# Reshaping an antibody Fv against an ACT domain

The surface covered by this antibody Fv consists of a helix, the loop and strand that follow it, and a few neighbouring side chains. It belongs to an ACT domain-containing protein from Sphingomonadaceae.

Target sequence: MSNAVTLRVEAEGSAGLLCRLIGLLAQRDLDIPALEVRSWREGVSEITIMIEGADADAIDIIAARMQRFIGVLTVRKEGL

Starting Fv: VH: DVQLQESGPGLVKPSQSLSLTCSVTGYSIDYSELWNWIRQFPGNKLEWMGYIYGESPTIYNPSLKNRVSITRDTSKNQFFLKLNSVTAEDTARYYCTRNGSRNPYWGQGTLVTVSA VL: DIVMTQSQKFMSTSVGDRVSITCKASQNIEQDLAWYQQKPGQSPKLLIYSASTRATGVPDRFTGSGSGTDFTLTINNMKSEDLADYFCQQYSEEPDTFGAGTKLELK

Co-folded model of the target and the binder:
């Protein structure tokens, strides 16, 4: 059992951008037990990503790197 | 609509510190956004200065040689730039920005002149 | 630092033309490339991100292409309101860096 952290991402709706976001997790060999993409409003998607196998520092780094992608509006740790 | 507005002194003497405020209206900022300072020199060259995001340490352009600090006050809906030990080469238009593509958030920019 | 090179500082063009502005990165940046338009007295406006994705509200006459190190912004059917400075920017690794810009002028 590992601590799972959920990231809630608001981003422009784009399969390419989604692929880049998931790629950051893949580069670190992290498990993604759950992934949900919902349309929030015109042109914006809400992406909910559950991540296992990373410590708190790693999650903060990943969140900052996601935010660096142009097209990402917010990245929020769930419940924090 | 969301609007960013830079403010601060337009004239700063060499060796002093430049301090700017970015005020955000139409949106309540929190720790989930990534906020940047970018400056544009005479001749149009753009330089990213750094960003603040979450509770992680702020990230700065190494070219600024640790002269820069960026801070945030969510209760005032503002974030700030401080640039120490300025010279005439720091004369530029300073923009505060937020990453995003739907309605890219750039302020109008504020001209800061460094002159004796 | 990743150096972004826009080899043409000025380009003369006419209304109706197809215009191509190039940008070269000093190392592979995959698709982490944005294009901005800046008109006099205004802040930069995002046109393209992820090398080829148009930002919201950008007309489809603006297209971006390329990946890796060589990138192109193309304006099809140039209009007078497209006369501006154009900058590329990489966001693959810190520090973010910009090209020096290309100014479109009327012939």
């Amino acid at each position: 059992m590992s601590n799972a952290v959920t990231l809630r991402v608001e981003a422009e709706g784009s399969a390419g951008l989604l692929c880049r976001l998931i790629g950051l997790l893949a580069q670190r060999d992290l498990d993604i037990p759950a992934l949900e993409v919902r349309s929030w409003r015109e042109g914006v998607s809400e992406i909910t990503i559950m991540i296992e196998g990373a410590d708190a520092d790693a999650i903060d780094i990943i969140a900052a790197r996601m935010q660096r992608f142009i097209g990402v509006l917010t990245v929020r740790k769930e419940g924090l | 609509d969301v609007q960013l507005q830079e403010s601060g002194p337009g004239l700063v003497k060499p060796s002093q510190s430049l301090s700017l405020t970015c005020s955000v209206t139409g949106y309540s900022i929190d720790y989930s956004e990534l906020w940047n300072w970018i400056r544009q020199f005479p001749g149009n060259k753009l330089e990213w200065m750094g960003y603040i995001y979450g509770e992680s340490p702020t990230i700065y352009n190494p070219s600024l040689k640790n002269r820069v600090s960026i801070t945030r006050d969510t209760s005032k809906n503002q974030f700030f730039l401080k640039l120490n030990s300025v010279t005439a080469e720091d004369t530029a238009r300073y923009y505060c920005t937020r990453n995003g593509s739907r309605n890219p958030y750039w302020g109008q920019g504020t001209l800061v002149t460094v002159s004796a | 630092d990743i150096v972004m090179t826009q080899s043409q500082k000025f380009m003369s063009t006419s209304v109706g033309d197809r215009v191509s502005i190039t940008c070269k990165a000093s190392q592979n940046i995959e698709q982490d490339l944005a294009w901005y338009q800046q008109k006099p007295g205004q802040s930069p406006k995002l046109l393209i991100y992820s090398a080829s994705t148009r930002a919201t509200g950008v007309p489809d006459r603006f297209t971006g292409s390329g990946s890796g190190t060589d990138f192109t912004l193309t304006i099809n059917n140039m209009k007078s309101e497209d006369l501006a400075d154009y900058f590329c920017q990489q966001y693959s690794e810190e520090p973010d860096t910009f090209g020096a810009g290309t100014k479109l002028e009327l012939k």

Nothing was tested at the bench, so all structures and binding effects here are computational predictions. Each round mutated the best design so far, the incumbent, and was compared with it. Numbering runs sequentially along each chain, and residues called heavy or light are the antibody's.

## Round 1

Heavy p.Tyr51Ile, heavy p.Ser101Arg and light p.Asp32Asn came together. Heavy Tyr51 lay against target Arg68, heavy Ser101 grazed the region around target Ile70, and light Asp32 formed a salt bridge with target Arg20.

The combination was predicted to be severely damaging and yielded no reliable pose. Losing a ring, neutralising an acid or crowding the loop could each have been responsible.

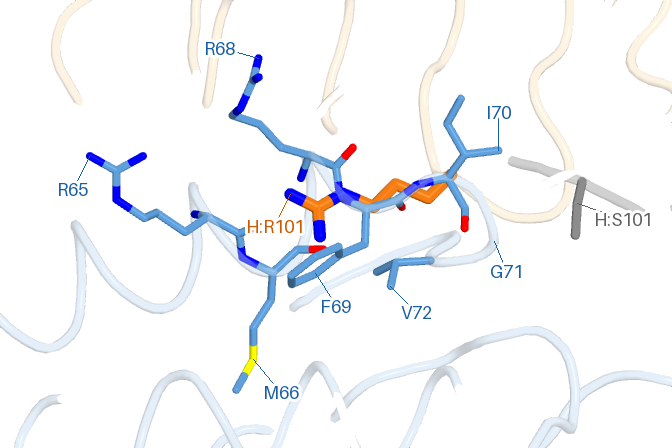
Heavy p.Ser101Arg near target Arg68, Ile70 and Gly71, with the old side chain gray, the new one orange and target residues blue. In every panel, a dashed line is a polar contact in that particular model; the text follows the consensus of the predictions, so the two can differ.

## Round 2

Light p.Tyr49Ile replaced a framework ring resting on target Glu12 and Ile70.

Predicted affinity decreased sharply, and the complex could not be modelled with confidence. A shorter, branched side chain probably could not span both residues.

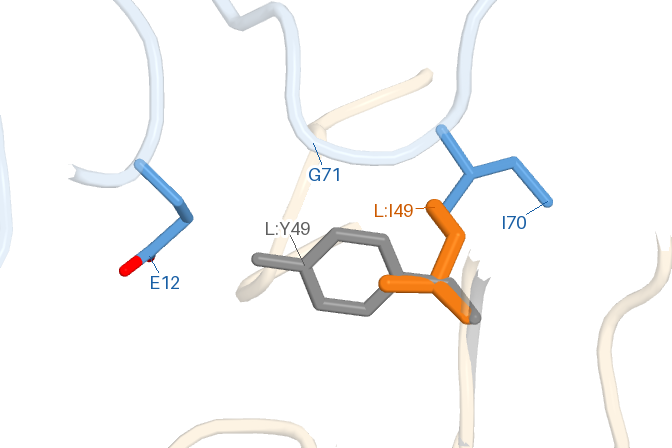
Light p.Tyr49Ile beside target Glu12, Ile70 and Gly71.

## Round 3

Heavy p.Ile59Glu altered a CDR-H2 residue with no persistent target contact.

It was predicted to be beneficial and became the incumbent. The glutamate made no stable contact either, though attraction to the target's arginine-bearing helix may have helped.

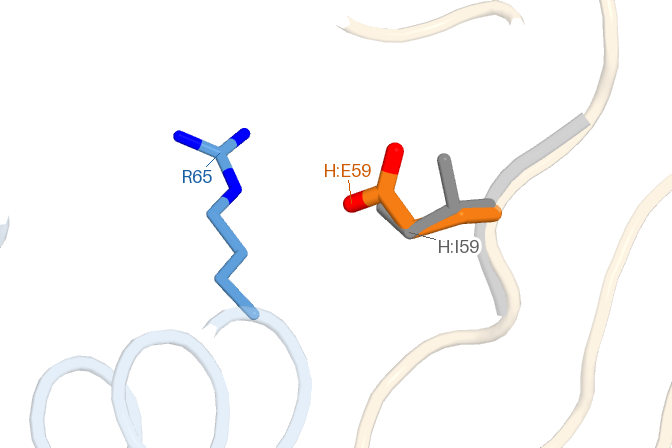
Heavy p.Ile59Glu with target Arg65.

## Round 4

Heavy p.Ser56Gly removed a side chain touching target Asp60, while light p.Tyr49Asp replaced the ring over target Glu12 and Ile70.

The pair was predicted to bind far worse, with no dependable pose. Aspartate would forfeit the ring's packing and bring like charges together, but the glycine may share the blame.

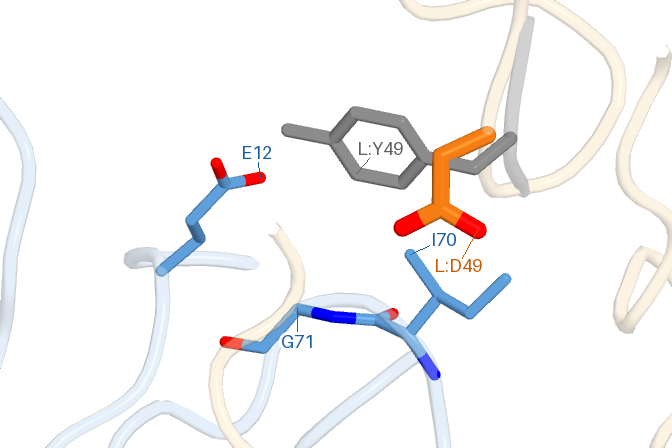
Light p.Tyr49Asp beside target Glu12, Ile70 and Gly71.

## Round 5

Heavy p.Tyr53Gly was paired with light p.Ser92Arg. The tyrosine covered target Ala63, Ala64 and Gln67 and hydrogen-bonded to the target's Val75 backbone. The serine skimmed target Arg20 and Arg68.

The predicted effect was strongly deleterious, and no convincing pose emerged. Stripping the helix of its aromatic cover and placing an arginine near two others were both plausible causes.

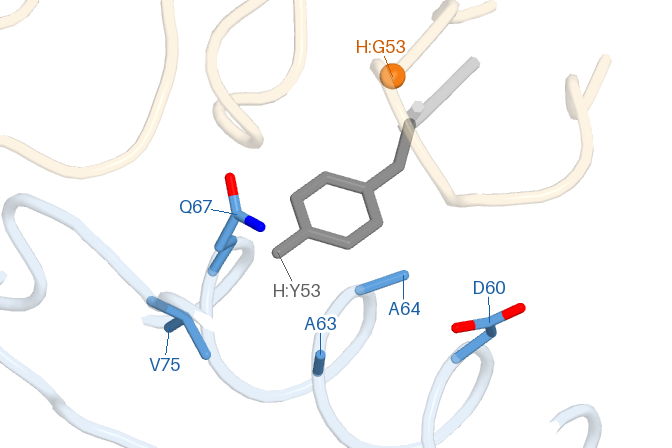
Heavy p.Tyr53Gly opposite target Ala63, Ala64, Gln67 and Val75.

## Round 6

Heavy p.Arg102Ser and light p.Glu30Phe each replaced a salt-bridging residue. The arginine paired with target Glu12 and hydrogen-bonded to the target's Glu42 backbone, and the glutamate paired with target Arg20.

Predicted affinity increased, and both were carried forward. Heavy Ser102 made a backbone hydrogen bond to target Glu12, light Phe30 packed against target Arg20, and heavy Gly100 gained a backbone bond with target Gly71. Closer seating of CDR-H3 or aromatic contact with the arginine may have outweighed the lost ion pairs.

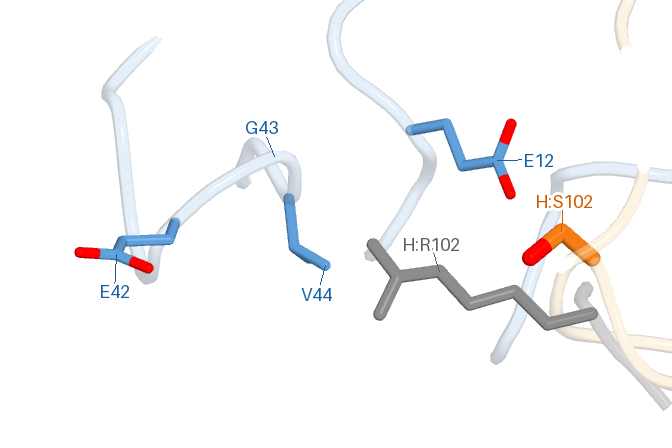
Heavy p.Arg102Ser near target Glu12, Glu42, Gly43 and Val44.

## Round 7

Heavy p.Glu33Val changed a residue brushing target Gln67, Leu73 and Thr74, and heavy p.Asn99Tyr replaced one hydrogen-bonded to the target's Arg68 backbone.

Together they were predicted to be neutral and were not kept. Both new side chains made only glancing contact. New packing of heavy Pro57 on target Asp60 may have offset the lost bond.

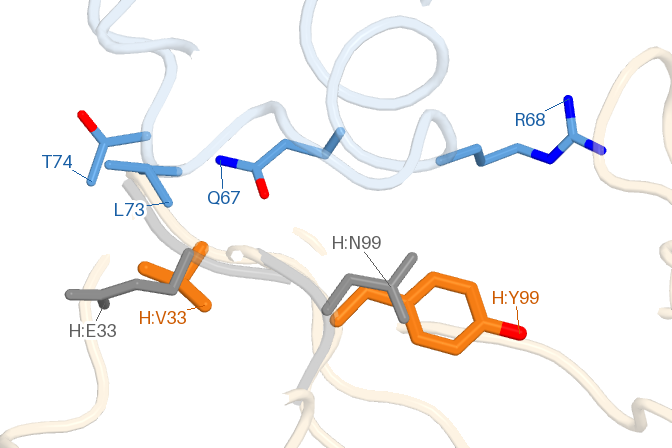
Heavy p.Glu33Val and p.Asn99Tyr near target Gln67, Arg68, Leu73 and Thr74.

## Round 8

Light p.Glu94Leu removed a CDR-L3 salt bridge to target Arg68.

This variant was predicted to bind better and took over as incumbent. Leucine packed against the same arginine, probably suiting its aliphatic stem, while light Asp96 remained to answer the charge. Heavy Glu59 now formed a salt bridge with target Arg65, and heavy Leu34 and Pro57 gained contacts along the helix, although heavy Gly100 lost its bond to target Gly71.

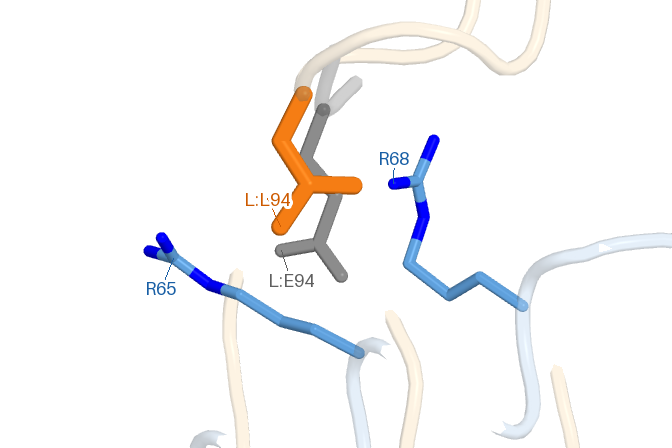
Light p.Glu94Leu with target Arg65 and Arg68.

## Round 9

Light p.Tyr91Phe took the hydroxyl from a ring packed against target Phe69 and Ile70.

The mutation was predicted to be highly damaging. Phenylalanine touched the same residues, so the contacts did not explain the loss. The hydroxyl may have helped organise the antibody's own loops.

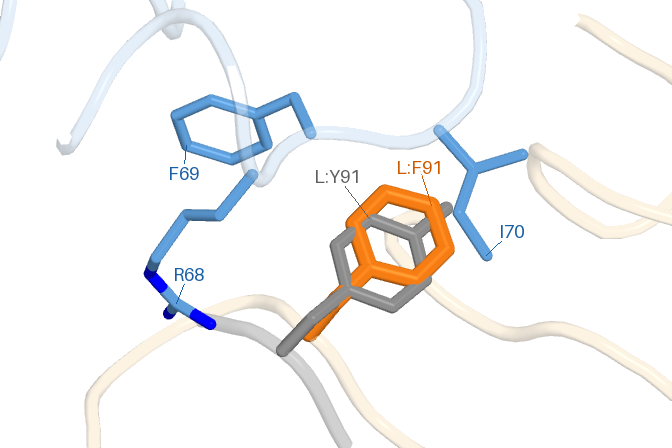
Light p.Tyr91Phe against target Arg68, Phe69 and Ile70.

## Round 10

Heavy p.Tyr53Phe removed the hydroxyl from the ring that covered target Ala63, Ala64 and Gln67 and bonded to the target's Val75 backbone.

It was predicted to be tolerated, without displacing the incumbent. The packing survived and the hydrogen bond went, suggesting that the ring mattered more here.

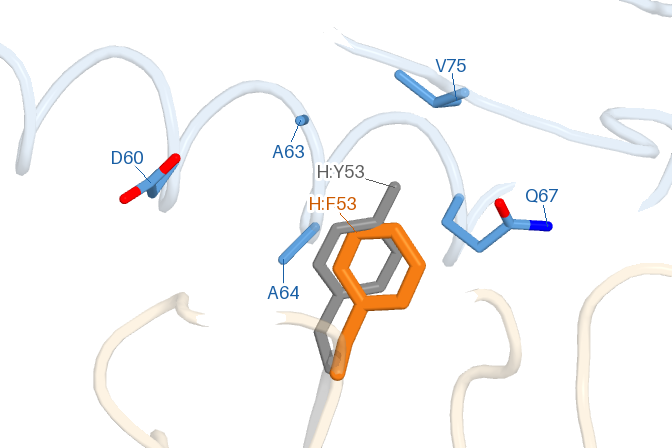
Heavy p.Tyr53Phe opposite target Ala63, Ala64, Gln67 and Val75.

## Round 11

Heavy p.Pro104Ile changed a CDR-H3 residue that had no lasting contact with the target.

Predicted affinity was essentially unchanged, and the incumbent stayed. Isoleucine reached target Ile70 and heavy Ser102 gained a hydrogen bond to target Glu12, but heavy Leu34 lost touch with target Ala64, perhaps cancelling the gains.

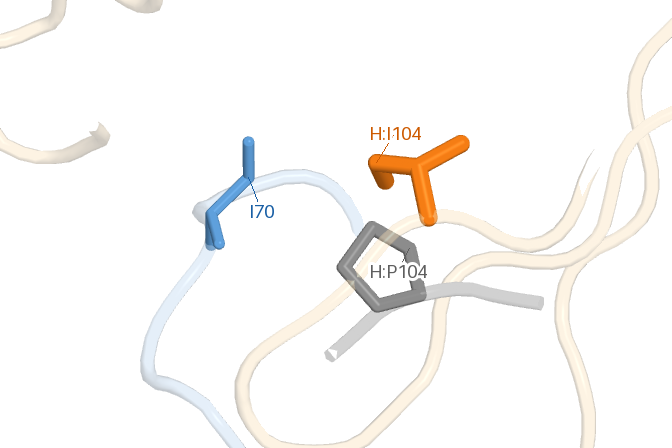
Heavy p.Pro104Ile beside target Ile70.

## Round 12

Heavy p.Ser32Asn altered a CDR-H1 residue whose backbone hydrogen-bonded to target Gln67.

The predicted effect was neutral, so serine remained. Asparagine preserved the bond, which presumably depended little on the side chain.

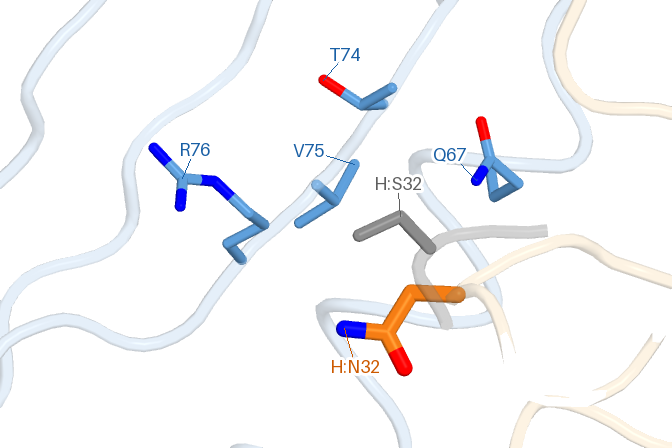
Heavy p.Ser32Asn near target Gln67, Thr74, Val75 and Arg76.

## Round 13

Light p.Tyr49Trp enlarged the ring on target Glu12 and Ile70, which in this incumbent also hydrogen-bonded to the glutamate.

The variant was predicted to bind worse. Tryptophan kept the packing and reached target Gly71 but lost the hydrogen bond. Considering isoleucine and aspartate too, the site seemed to favor tyrosine's combination of flat ring and hydroxyl.

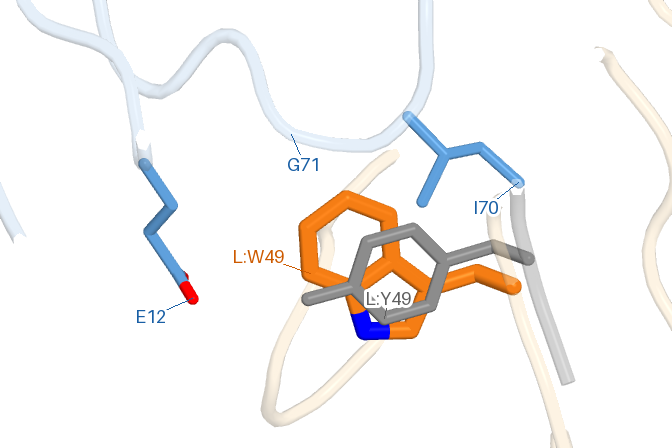
Light p.Tyr49Trp beside target Glu12, Ile70 and Gly71.

## Round 14

Heavy p.Pro57Val, p.Ser101Gly and p.Pro104Ile were combined. Heavy Pro57 sat on target Asp60 and Ile61, heavy Ser101 just reached target Ile70, Val72 and Leu73, and heavy Pro104 had no consistent partner.

The trio was predicted to be advantageous and became the incumbent. Valine kept proline's contacts, glycine bonded backbone to backbone with target Gly71, and isoleucine packed on target Ile70. Heavy Glu59 also gained packing on target Ile61, and heavy Ser102 a hydrogen bond to target Glu12. Glycine may have let the loops approach more closely, but its share was not isolated, and the isoleucine alone had been neutral.

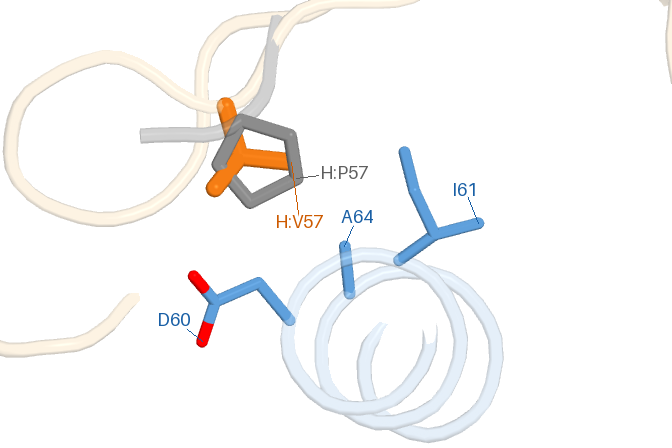
Heavy p.Pro57Val near target Asp60, Ile61 and Ala64.

## Round 15

Heavy p.Tyr51Gly removed a CDR-H2 ring lying against target Ala64 and Arg68.

It was predicted to be deleterious. Glycine made no sustained contact, heavy Val57 and Glu59 left target Ile61, and heavy Ser102 lost its bond to target Glu12. Heavy Ser32 gained hydrogen bonds to target Gln67, Val75 and Arg76, but these apparently could not replace the lost interactions.

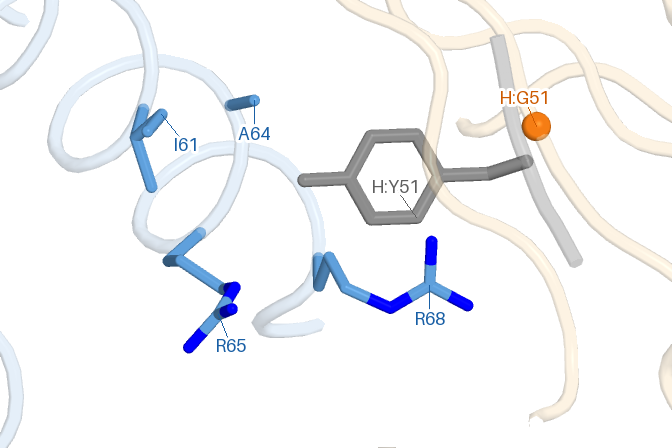
Heavy p.Tyr51Gly opposite target Ile61, Ala64, Arg65 and Arg68.

## Round 16

Heavy p.Ser32Asn was tried on the current incumbent, where the serine only brushed target Gln67 and Val75.

Predicted affinity held level, and the mutation was dropped. Asparagine was just as peripheral, probably leaving little to gain or lose.

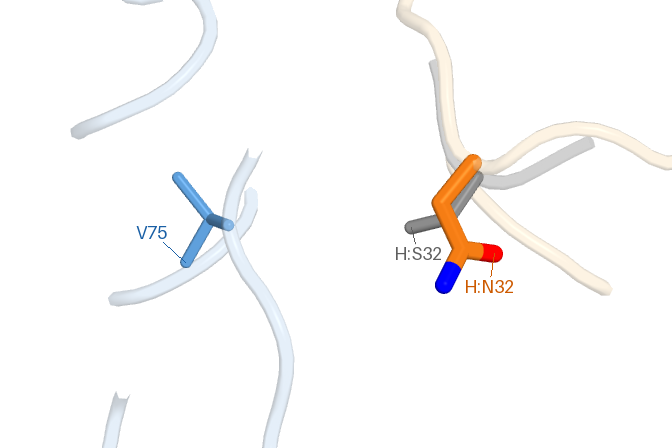
Heavy p.Ser32Asn with target Val75.

## Round 17

Heavy p.Ile29Met accompanied heavy p.Ser32Asn. The isoleucine had no regular target contact, and the serine lay at the edge of target Gln67 and Val75.

The pair was predicted to be neutral, leaving the incumbent in place. Methionine found no partner and asparagine added only a faint touch on target Arg76, suggesting that both lay outside the working interface.

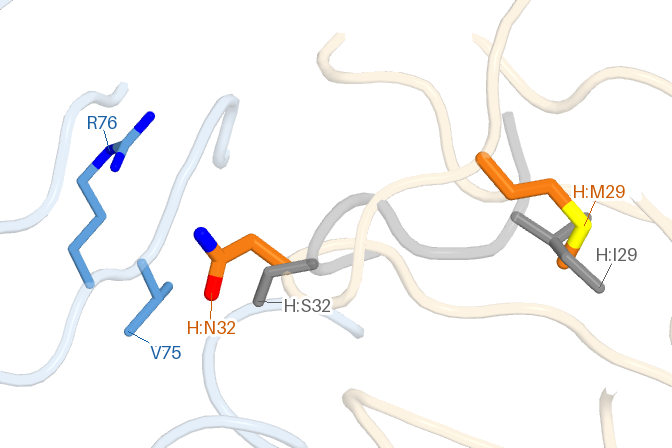
Heavy p.Ser32Asn and p.Ile29Met with target Val75 and Arg76.

## The best design

The round 14 design finished best, with a confidently modelled interface, and was predicted to bind far better than the start. It carried heavy p.Pro57Val, p.Ile59Glu, p.Ser101Gly, p.Arg102Ser and p.Pro104Ile, plus light p.Glu30Phe and p.Glu94Leu.

Final Fv: VH: DVQLQESGPGLVKPSQSLSLTCSVTGYSIDYSELWNWIRQFPGNKLEWMGYIYGESVTEYNPSLKNRVSITRDTSKNQFFLKLNSVTAEDTARYYCTRNGGSNIYWGQGTLVTVSA VL: DIVMTQSQKFMSTSVGDRVSITCKASQNIFQDLAWYQQKPGQSPKLLIYSASTRATGVPDRFTGSGSGTDFTLTINNMKSEDLADYFCQQYSELPDTFGAGTKLELK

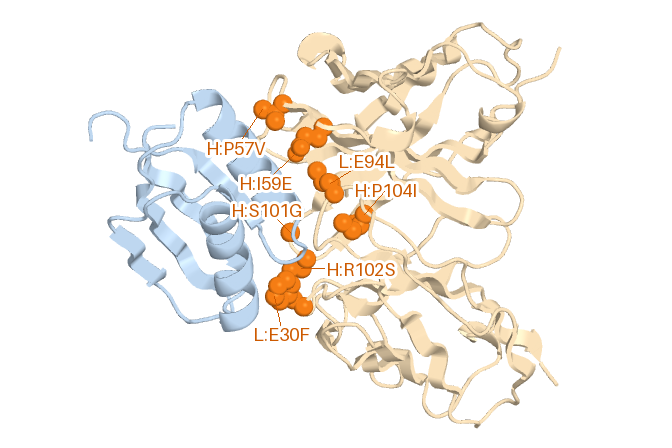
The final complex, with the target pale blue, the antibody pale orange and side chains differing from the start as orange spheres.

## What this target wants

Along the target's helix, the predictions favored aromatic cover from heavy Tyr51 and either tyrosine or phenylalanine at heavy 53, flanked by hydrophobic heavy Leu34 and Val57. Around target Ile70 they favored tyrosine specifically at light 49 and 91, with light Leu46 and heavy Ile104 alongside. Small residues at heavy 101 and 102 appeared to suit hydrogen bonding to target Gly71 and Glu12, though both arrived with other mutations.

The target's arginines were best served, in the models, by a mix of charge and packing. Target Arg68 took light Asp96 and Leu94, target Arg20 took light Asp32 and Phe30, and target Arg65 took heavy Glu59.

The predictions argued against replacing light Tyr49 or Tyr91, even with the similar rings tried, and against reducing the helix-facing tyrosines to glycine. New arginines at heavy 101 or light 92 remained suspect, having appeared only in combinations predicted to bind far worse. The CDR-H1 mutations tried offered no predicted gain.